# Designing a minibinder against ribosomal protein L17

An arginine-rich surface poses a problem of both charge and shape. Each arginine ends in a positive group that can pair with a carboxylate, but that group sits on a flexible hydrocarbon stalk that can also pack against nonpolar side chains. Because salt bridges must compete with water, the useful balance of charge and packing has to be worked out position by position.

Our site of this kind lies on the 50S ribosomal protein L17 of Mycoplasma suis, and the binder is a 69-residue miniprotein with two helices. All structures and outcomes here come from computational prediction, and no binding has been measured.

Target sequence: MSYQPRRPLDSARKRMVTRQQCSDLISYGQITTRLSFARTTQRYFEKLITLSKTNDLVSKRKAYSIVLRTSKHTRQELVQKLFEELGKKYQNRKGGYTRLLKTPKGFLVQLV

Starting binder: MSVAEQIEILIDDIAFFVEYLKDVLEEEEEEEEKYSEEERKELKAEDIYRIKTSGEDLIDEIKLIIKAA

This is the structural model for those sequences.
Amino acid sequence: MSYQPRRPLDSARKRMVTRQQCSDLISYGQITTRLSFARTTQRYFEKLITLSKTNDLVSKRKAYSIVLRTSKHTRQELVQKLFEELGKKYQNRKGGYTRLLKTPKGFLVQLV
Amino acid sequence: MSVAEQIEILIDDIAFFVEYLKDVLEEEEEEEEKYSEEERKELKAEDIYRIKTSGEDLIDEIKLIIKAA
Repeated sequence: MSYQPRRPLDSARKRMVTRQQCSDLISYGQITTRLSFARTTQRYFEKLITLSKTNDLVSKRKAYSIVLRTSKHTRQELVQKLFEELGKKYQNRKGGYTRLLKTPKGFLVQLV
Repeated sequence: MSVAEQIEILIDDIAFFVEYLKDVLEEEEEEEEKYSEEERKELKAEDIYRIKTSGEDLIDEIKLIIKAA
């Protein structure tokens, strides 16, 4: 029997940070963070934008399971913004929805 | 959104919060080796903030379910 349980890629504490950073990207358009979180957040955000392109109930339910509130927007507002604004904005782009810039204070991830 | 969908979202959020709390307990024991005392104080403060805000959000979700029923 060759089954081996796999560990989660990230702890729930790390996933909380990633979920919040993706939510901040939707809400504010950019974040500044450490490189490891920046790359993880970029990968997760790519999946989130891809999800938003198929504007159906399954996709919206999945987005609700990921998105958190920010100081500016409720969870519902951010899911709505994701599907109605960002999904449409990036409909014809196949990947590369954020850019990563090195700064003296850390790594800036911003919407393209 | 139907009441059933709202309950499913609540279940997902509770499950995630339980995993988060388990990680906080387990990682607190291991953090003495990884981080300075100042860094550990910051992590603890962030944990408390996350517990508070997550708890408030769960309460709000329950209230929405009650109102929709």

In the starting model, the binder's first helix lays F16, Y20, D23, V24 and E27 along the target stretch from S11 to R19. Its second helix reaches target R13 through D47, Q20 through R50, R69 through D57 and R75 through E61. Each trial mutates the best design so far and is compared with it.

## Trial 1: Y20I

Y20I likely disfavors complex formation, and strongly. Binder Y20, on the first helix, packs against target A12, R13 and M16. With isoleucine there, the prediction no longer settles on a reliable arrangement of the two proteins. Isoleucine is hydrophobic but shorter and branched near the backbone, so it plausibly cannot cover the surface that the tyrosine does. Y20 stays.

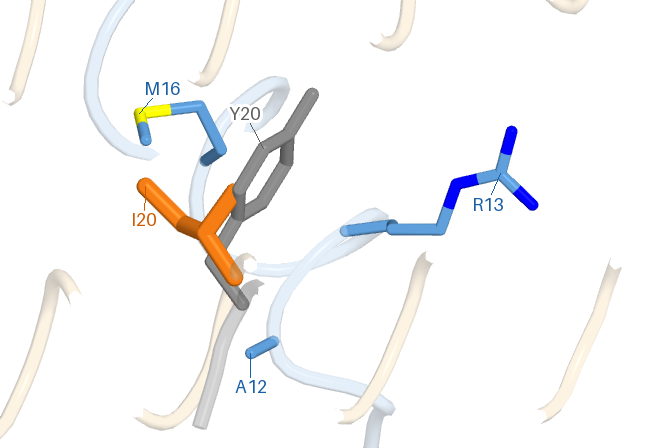
Y20I laid onto the earlier design's pose beside target A12, R13 and M16, with the old side chain gray, the new one orange and target residues blue. Throughout, dashed lines are the polar contacts of just the one model drawn; the text follows the consensus of the predictions, so the two can differ.

## Trial 2: F16W

F16W: a much worse binder, by prediction. One helical turn from Y20, binder F16 sits among target A12, R15, M16 and R19. Tryptophan preserves aromatic character, yet the variant cannot be placed on the target with confidence. A reasonable inference is that the space suits a single ring and poorly accommodates the larger indole. F16 is kept.

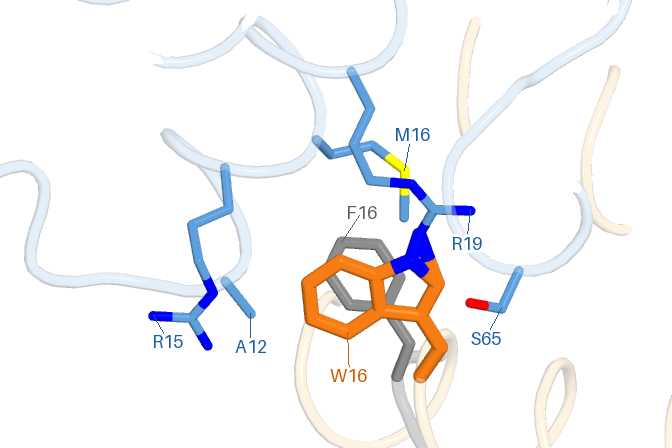
F16W with target A12, R15, M16, R19 and S65.

## Trial 3: T53L/E56L

For the T53L/E56L variant, the predicted strength of binding grows. Binder T53 and E56, on the second helix, only graze R69 in a target loop. Both leucines pack against that arginine, and L53 also reaches target T70. Nearby, binder D57 trades its salt bridge with R69 for a hydrogen bond to that residue's backbone. New hydrogen bonds also link binder Y49 to target S71 and binder D23 to the backbone of target R13.

The result suggests that this loop offers useful nonpolar surface, including the arginine's stalk. Since the mutations arrive together, we cannot credit either one alone. Both are carried forward.

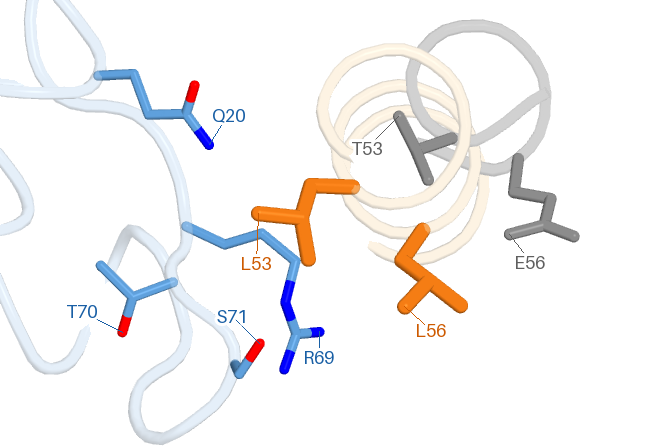
T53L/E56L with target Q20, R69, T70 and S71.

## Trial 4: D23S

Relative to the best design so far, D23S seems to favor complex formation in the model. Binder D23, on the first helix, hydrogen-bonds to the backbone of target A12 and R13. Serine keeps the bond to R13 and packs against both residues. Elsewhere, binder E27 gains a hydrogen bond to target S11, D57 a salt bridge with target R75, and E61 a hydrogen bond to target Y64. Binder Y20 loses its packing on A12, as does L56 on R69.

A small, neutral hydroxyl may suit this close approach because it can bond to the backbone without the cost of stripping water from a charge. D23S is adopted.

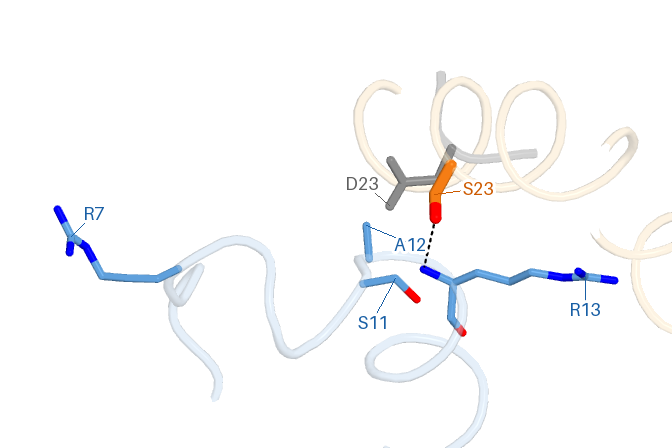
D23S with target R7, S11, A12 and R13.

## Trial 5: E31D

E31D likely favors complex formation. Binder E31, toward the end of the first helix, forms a salt bridge with target R13, and aspartate forms the same bridge. The only other change is that binder L64 stops packing on target Q76, so the contacts do not explain the gain. The shorter side chain may give up less freedom on pairing, but that is conjecture. D31 joins the design.

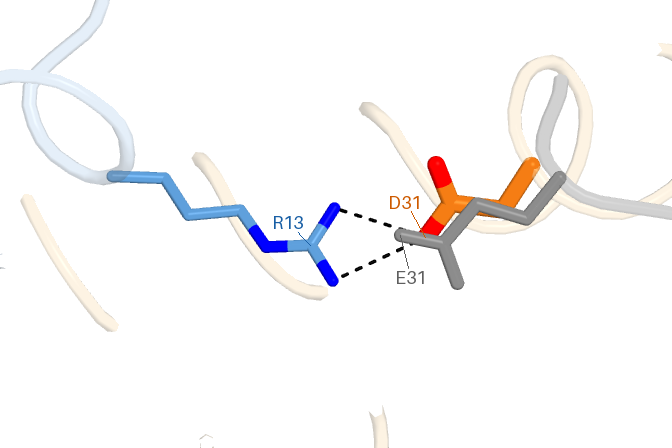
E31D with target R13.

## Trial 6: D12E/E27Y

D12E/E27Y: a far worse predicted binder. Both positions lie on the first helix. Binder D12 has no lasting contact with the target, whereas E12 reaches target R61 in a salt bridge. Binder E27 hydrogen-bonds to target S11 and both packs and pairs with R13, and of these interactions Y27 retains only the packing. Binder F16 and S23 also lose their contacts with target A12.

New salt bridges, including one from binder E61 to target R75, evidently do not make up for the disruption. The loss of E27's polar contacts is a plausible cause, though this pair cannot establish it. Neither mutation is kept.

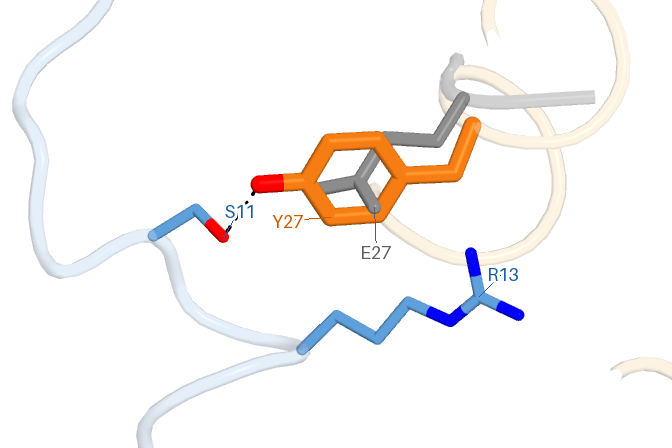
E27Y, from the D12E/E27Y variant, with target S11 and R13.

## Trial 7: Y49F/R50F

For the Y49F/R50F variant, the computed strength of binding shrinks. On the second helix, removing the hydroxyl of binder Y49 removes its hydrogen bond to target S71, and F49 finds no stable contact. Binder R50 at this stage packs on target V17, while F50 spreads across M16, V17 and Q20. Binder E46 loses its salt bridge with target R34, and L53 shifts from target T70 to R69.

Broader packing at one position therefore does not guarantee a better prediction. Either mutation could be responsible, and both are dropped.

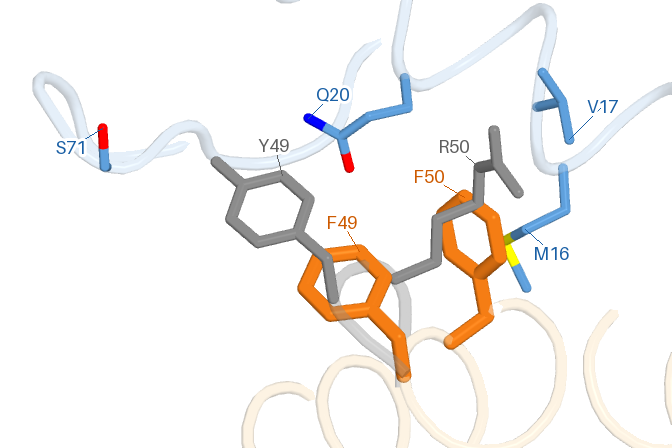
Y49F/R50F with target M16, V17, Q20 and S71.

## Trial 8: E27Y

Relative to the best design so far, E27Y alone is predicted to disfavor complex formation sharply. The tyrosine abandons target S11 and R13, instead packing on target D10 and hydrogen-bonding to its backbone. As in trial 6, binder F16 and S23 lose their hold on target A12.

This mutation is thus enough to produce a large loss. In both variants, the neutral ring lacks the salt bridge to R13 and the hydrogen bond to S11, which suggests that the carboxylate helps seat the first helix. E27 remains.

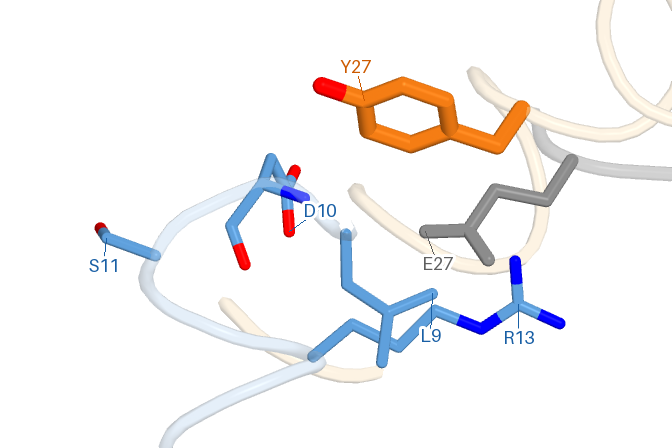
E27Y with target L9, D10, S11 and R13.

## Trial 9: D57Y

D57Y likely disfavors complex formation. Binder D57, on the second helix, packs on target R69, hydrogen-bonds to its backbone and forms a salt bridge with target R75. Tyrosine preserves only the packing. The bond from binder Y49 to target S71 also disappears, along with some contacts to target A12.

Although the same loop accepts leucines from positions 53 and 56, this position appears to need a compact acid that can serve both backbone and charge. D57 is retained.

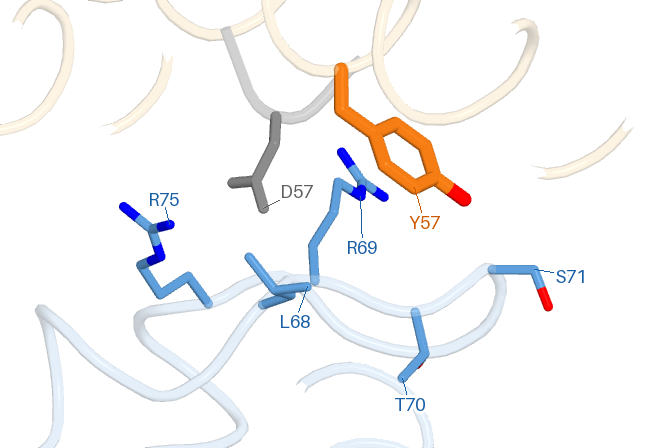
D57Y with target L68, R69, T70, S71 and R75.

## Trial 10: R50Y

R50Y: a worse binder in the model, this time with binder Y49 intact. Like phenylalanine before it, tyrosine extends the packing at position 50 from target V17 to M16 and Q20. Other contacts appear too, including binder L53 against Q20, so the contacts offer no clear reason for the decline.

Both variants with a ring here fare worse. Arginine's flexibility may matter, or its charge may help among the binder's own acids. R50 stays.

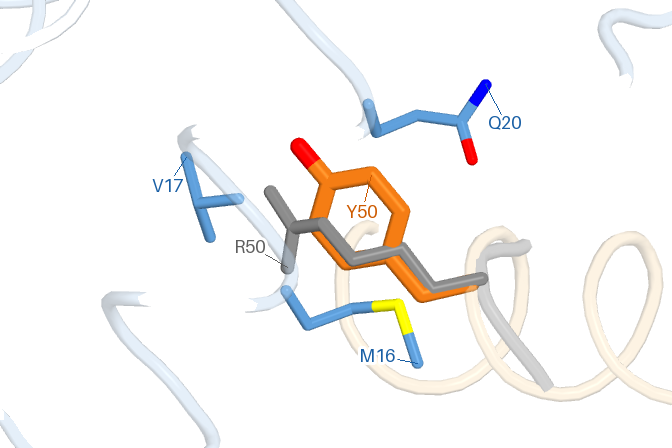
R50Y with target M16, V17 and Q20.

## Trial 11: D12E

For the D12E variant, the predicted strength of binding persists at about the same level. Neither acid holds a steady contact with the target, and the salt bridge to target R61 from trial 6 does not recur. This supports E27Y as the source of that trial's loss. With nothing gained, the binder keeps D12.

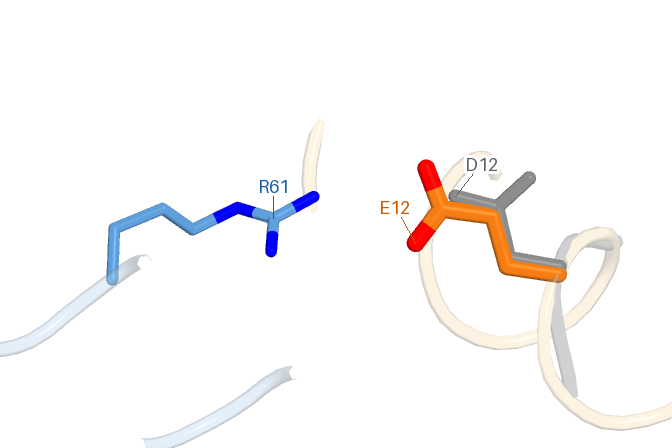
D12E with target R61.

## Trial 12: K63E

Relative to the best design so far, K63E seems to leave modelled complex formation essentially unaffected. Position 63, late in the second helix, makes no persistent target contact as either lysine or glutamate. Binder S23 loses a hydrogen bond to the backbone of target A12 without evident cost. Added negative charge away from the interface appears to offer little, even against an arginine-rich site, and K63 is left in place.

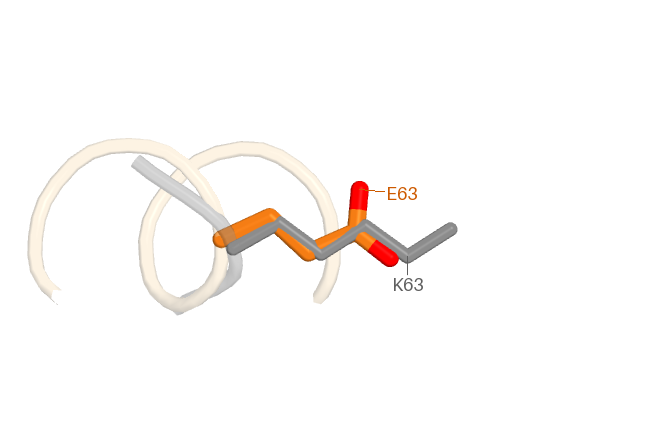
K63E, with no target residue close enough to be drawn.

## Trial 13: Y20E

Y20E likely disfavors complex formation to a large degree. Binder Y20 now packs on target R13 and M16. Glutamate could in principle pair with the arginine, but no dependable binding pose emerges. Since a hydrophobic replacement and an acidic one both have this effect, the broad surface of the ring is probably what matters. Y20 is again retained.

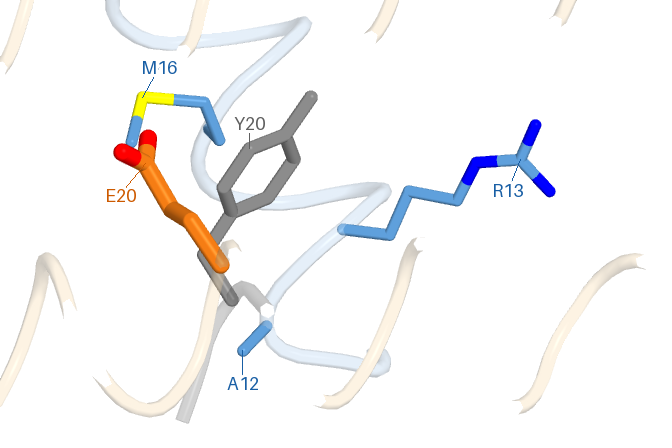
Y20E laid onto the earlier design's pose beside target A12, R13 and M16.

## Trial 14: M1Q

M1Q: no appreciable change in predicted binding. Binder M1, in the loop at the start of the chain, only brushes target R61, and glutamine makes no regular contact. The terminus seems to contribute little. Binder E46 also loses its bridge to target R34, and E61 its contacts with target Y64, without shifting the outcome. M1Q is not adopted.

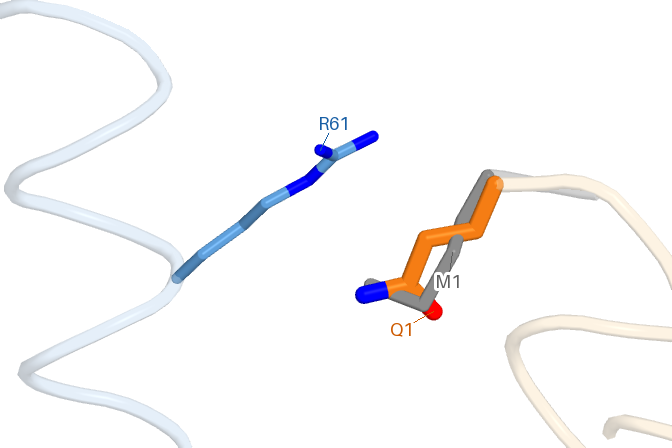
M1Q with target R61.

## Trial 15: E39R

For the E39R variant, the expected strength of binding holds roughly steady. Binder E39, early in the second helix, makes only marginal contact with target R34. Arginine packs against R34, bringing like charges together. The bridge from binder E46 to R34 is lost, while binder R50 gains a hydrogen bond to target Q20. These effects may offset one another, or water may screen the repulsion. The design keeps E39.

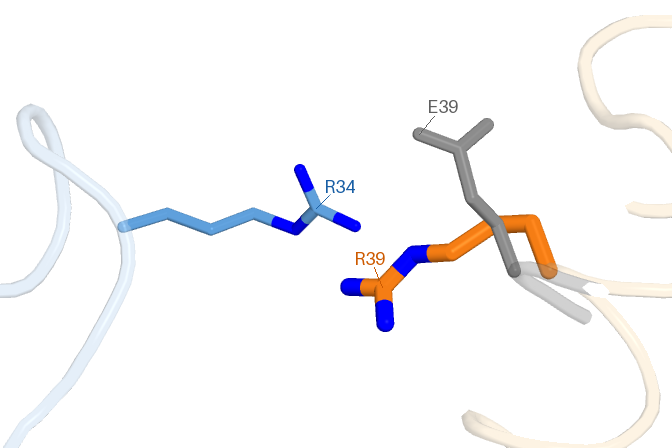
E39R with target R34.

## Trial 16: E46L

Relative to the best design so far, E46L is predicted to disfavor complex formation. Binder E46, on the second helix, forms a salt bridge with target R34, whereas leucine finds no steady partner. Binder E39 picks up a bridge to R34, but this does not rescue the result.

The lost bridge cannot be the whole explanation, because it also vanishes harmlessly in trials 14 and 15. Replacing a charge near R34 with an unpartnered hydrophobic group may carry its own cost. E46 is kept.

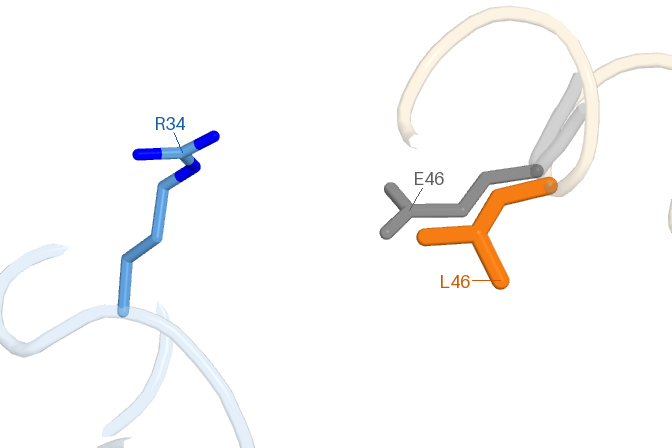
E46L with target R34.

## The resulting design

The best design overall is the one from trial 5, carrying D23S/E31D/T53L/E56L. It is predicted to bind far better than the starting design, and its interface is modelled with confidence.

Final binder: MSVAEQIEILIDDIAFFVEYLKSVLEEEEEDEEKYSEEERKELKAEDIYRIKLSGLDLIDEIKLIIKAA

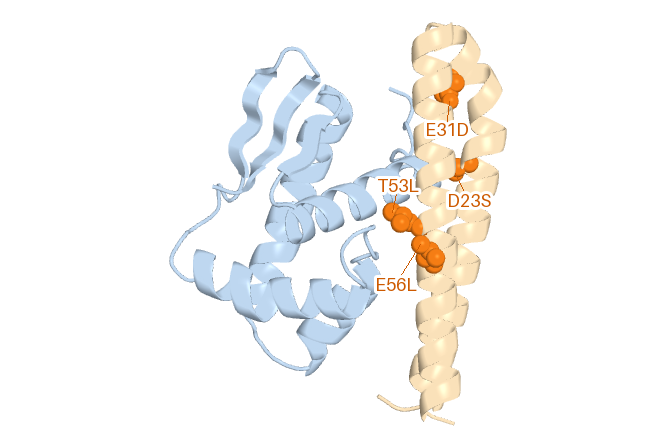
The whole final complex, with the target pale blue, the binder pale orange and side chains that differ from the start as orange spheres.

## What this target wants from a binder

On the first helix, the predictions favor phenylalanine at binder position 16, against target A12, R15, M16 and R19, and tyrosine at 20, against R13 and M16. Next to these, they favor a small serine at 23 for the close approach to A12 and R13. Target R13 is surrounded by binder acids E27, D31 and D47, with aspartate preferred to glutamate at 31 and E27 also bonding to target S11.

On the second helix, the predictions favor leucines at 53 and 56, tested as a pair, against the target's R69 and T70, and aspartate at 57 to link the R69 backbone with R75. They also favor keeping glutamate at 46 near target R34 and arginine at 50 against target V17.

The changes to avoid, according to these models, are enlarging F16 to tryptophan, replacing the ring of Y20, putting tyrosine in place of E27 or D57, putting a ring at 50, and putting leucine at 46. The mutations tried at binder positions 1, 12, 39 and 63 make little predicted difference. Overall, the predictions favor closely fitted packing together with acids at specific positions, while extra bulk or negative charge alone brings no predicted benefit.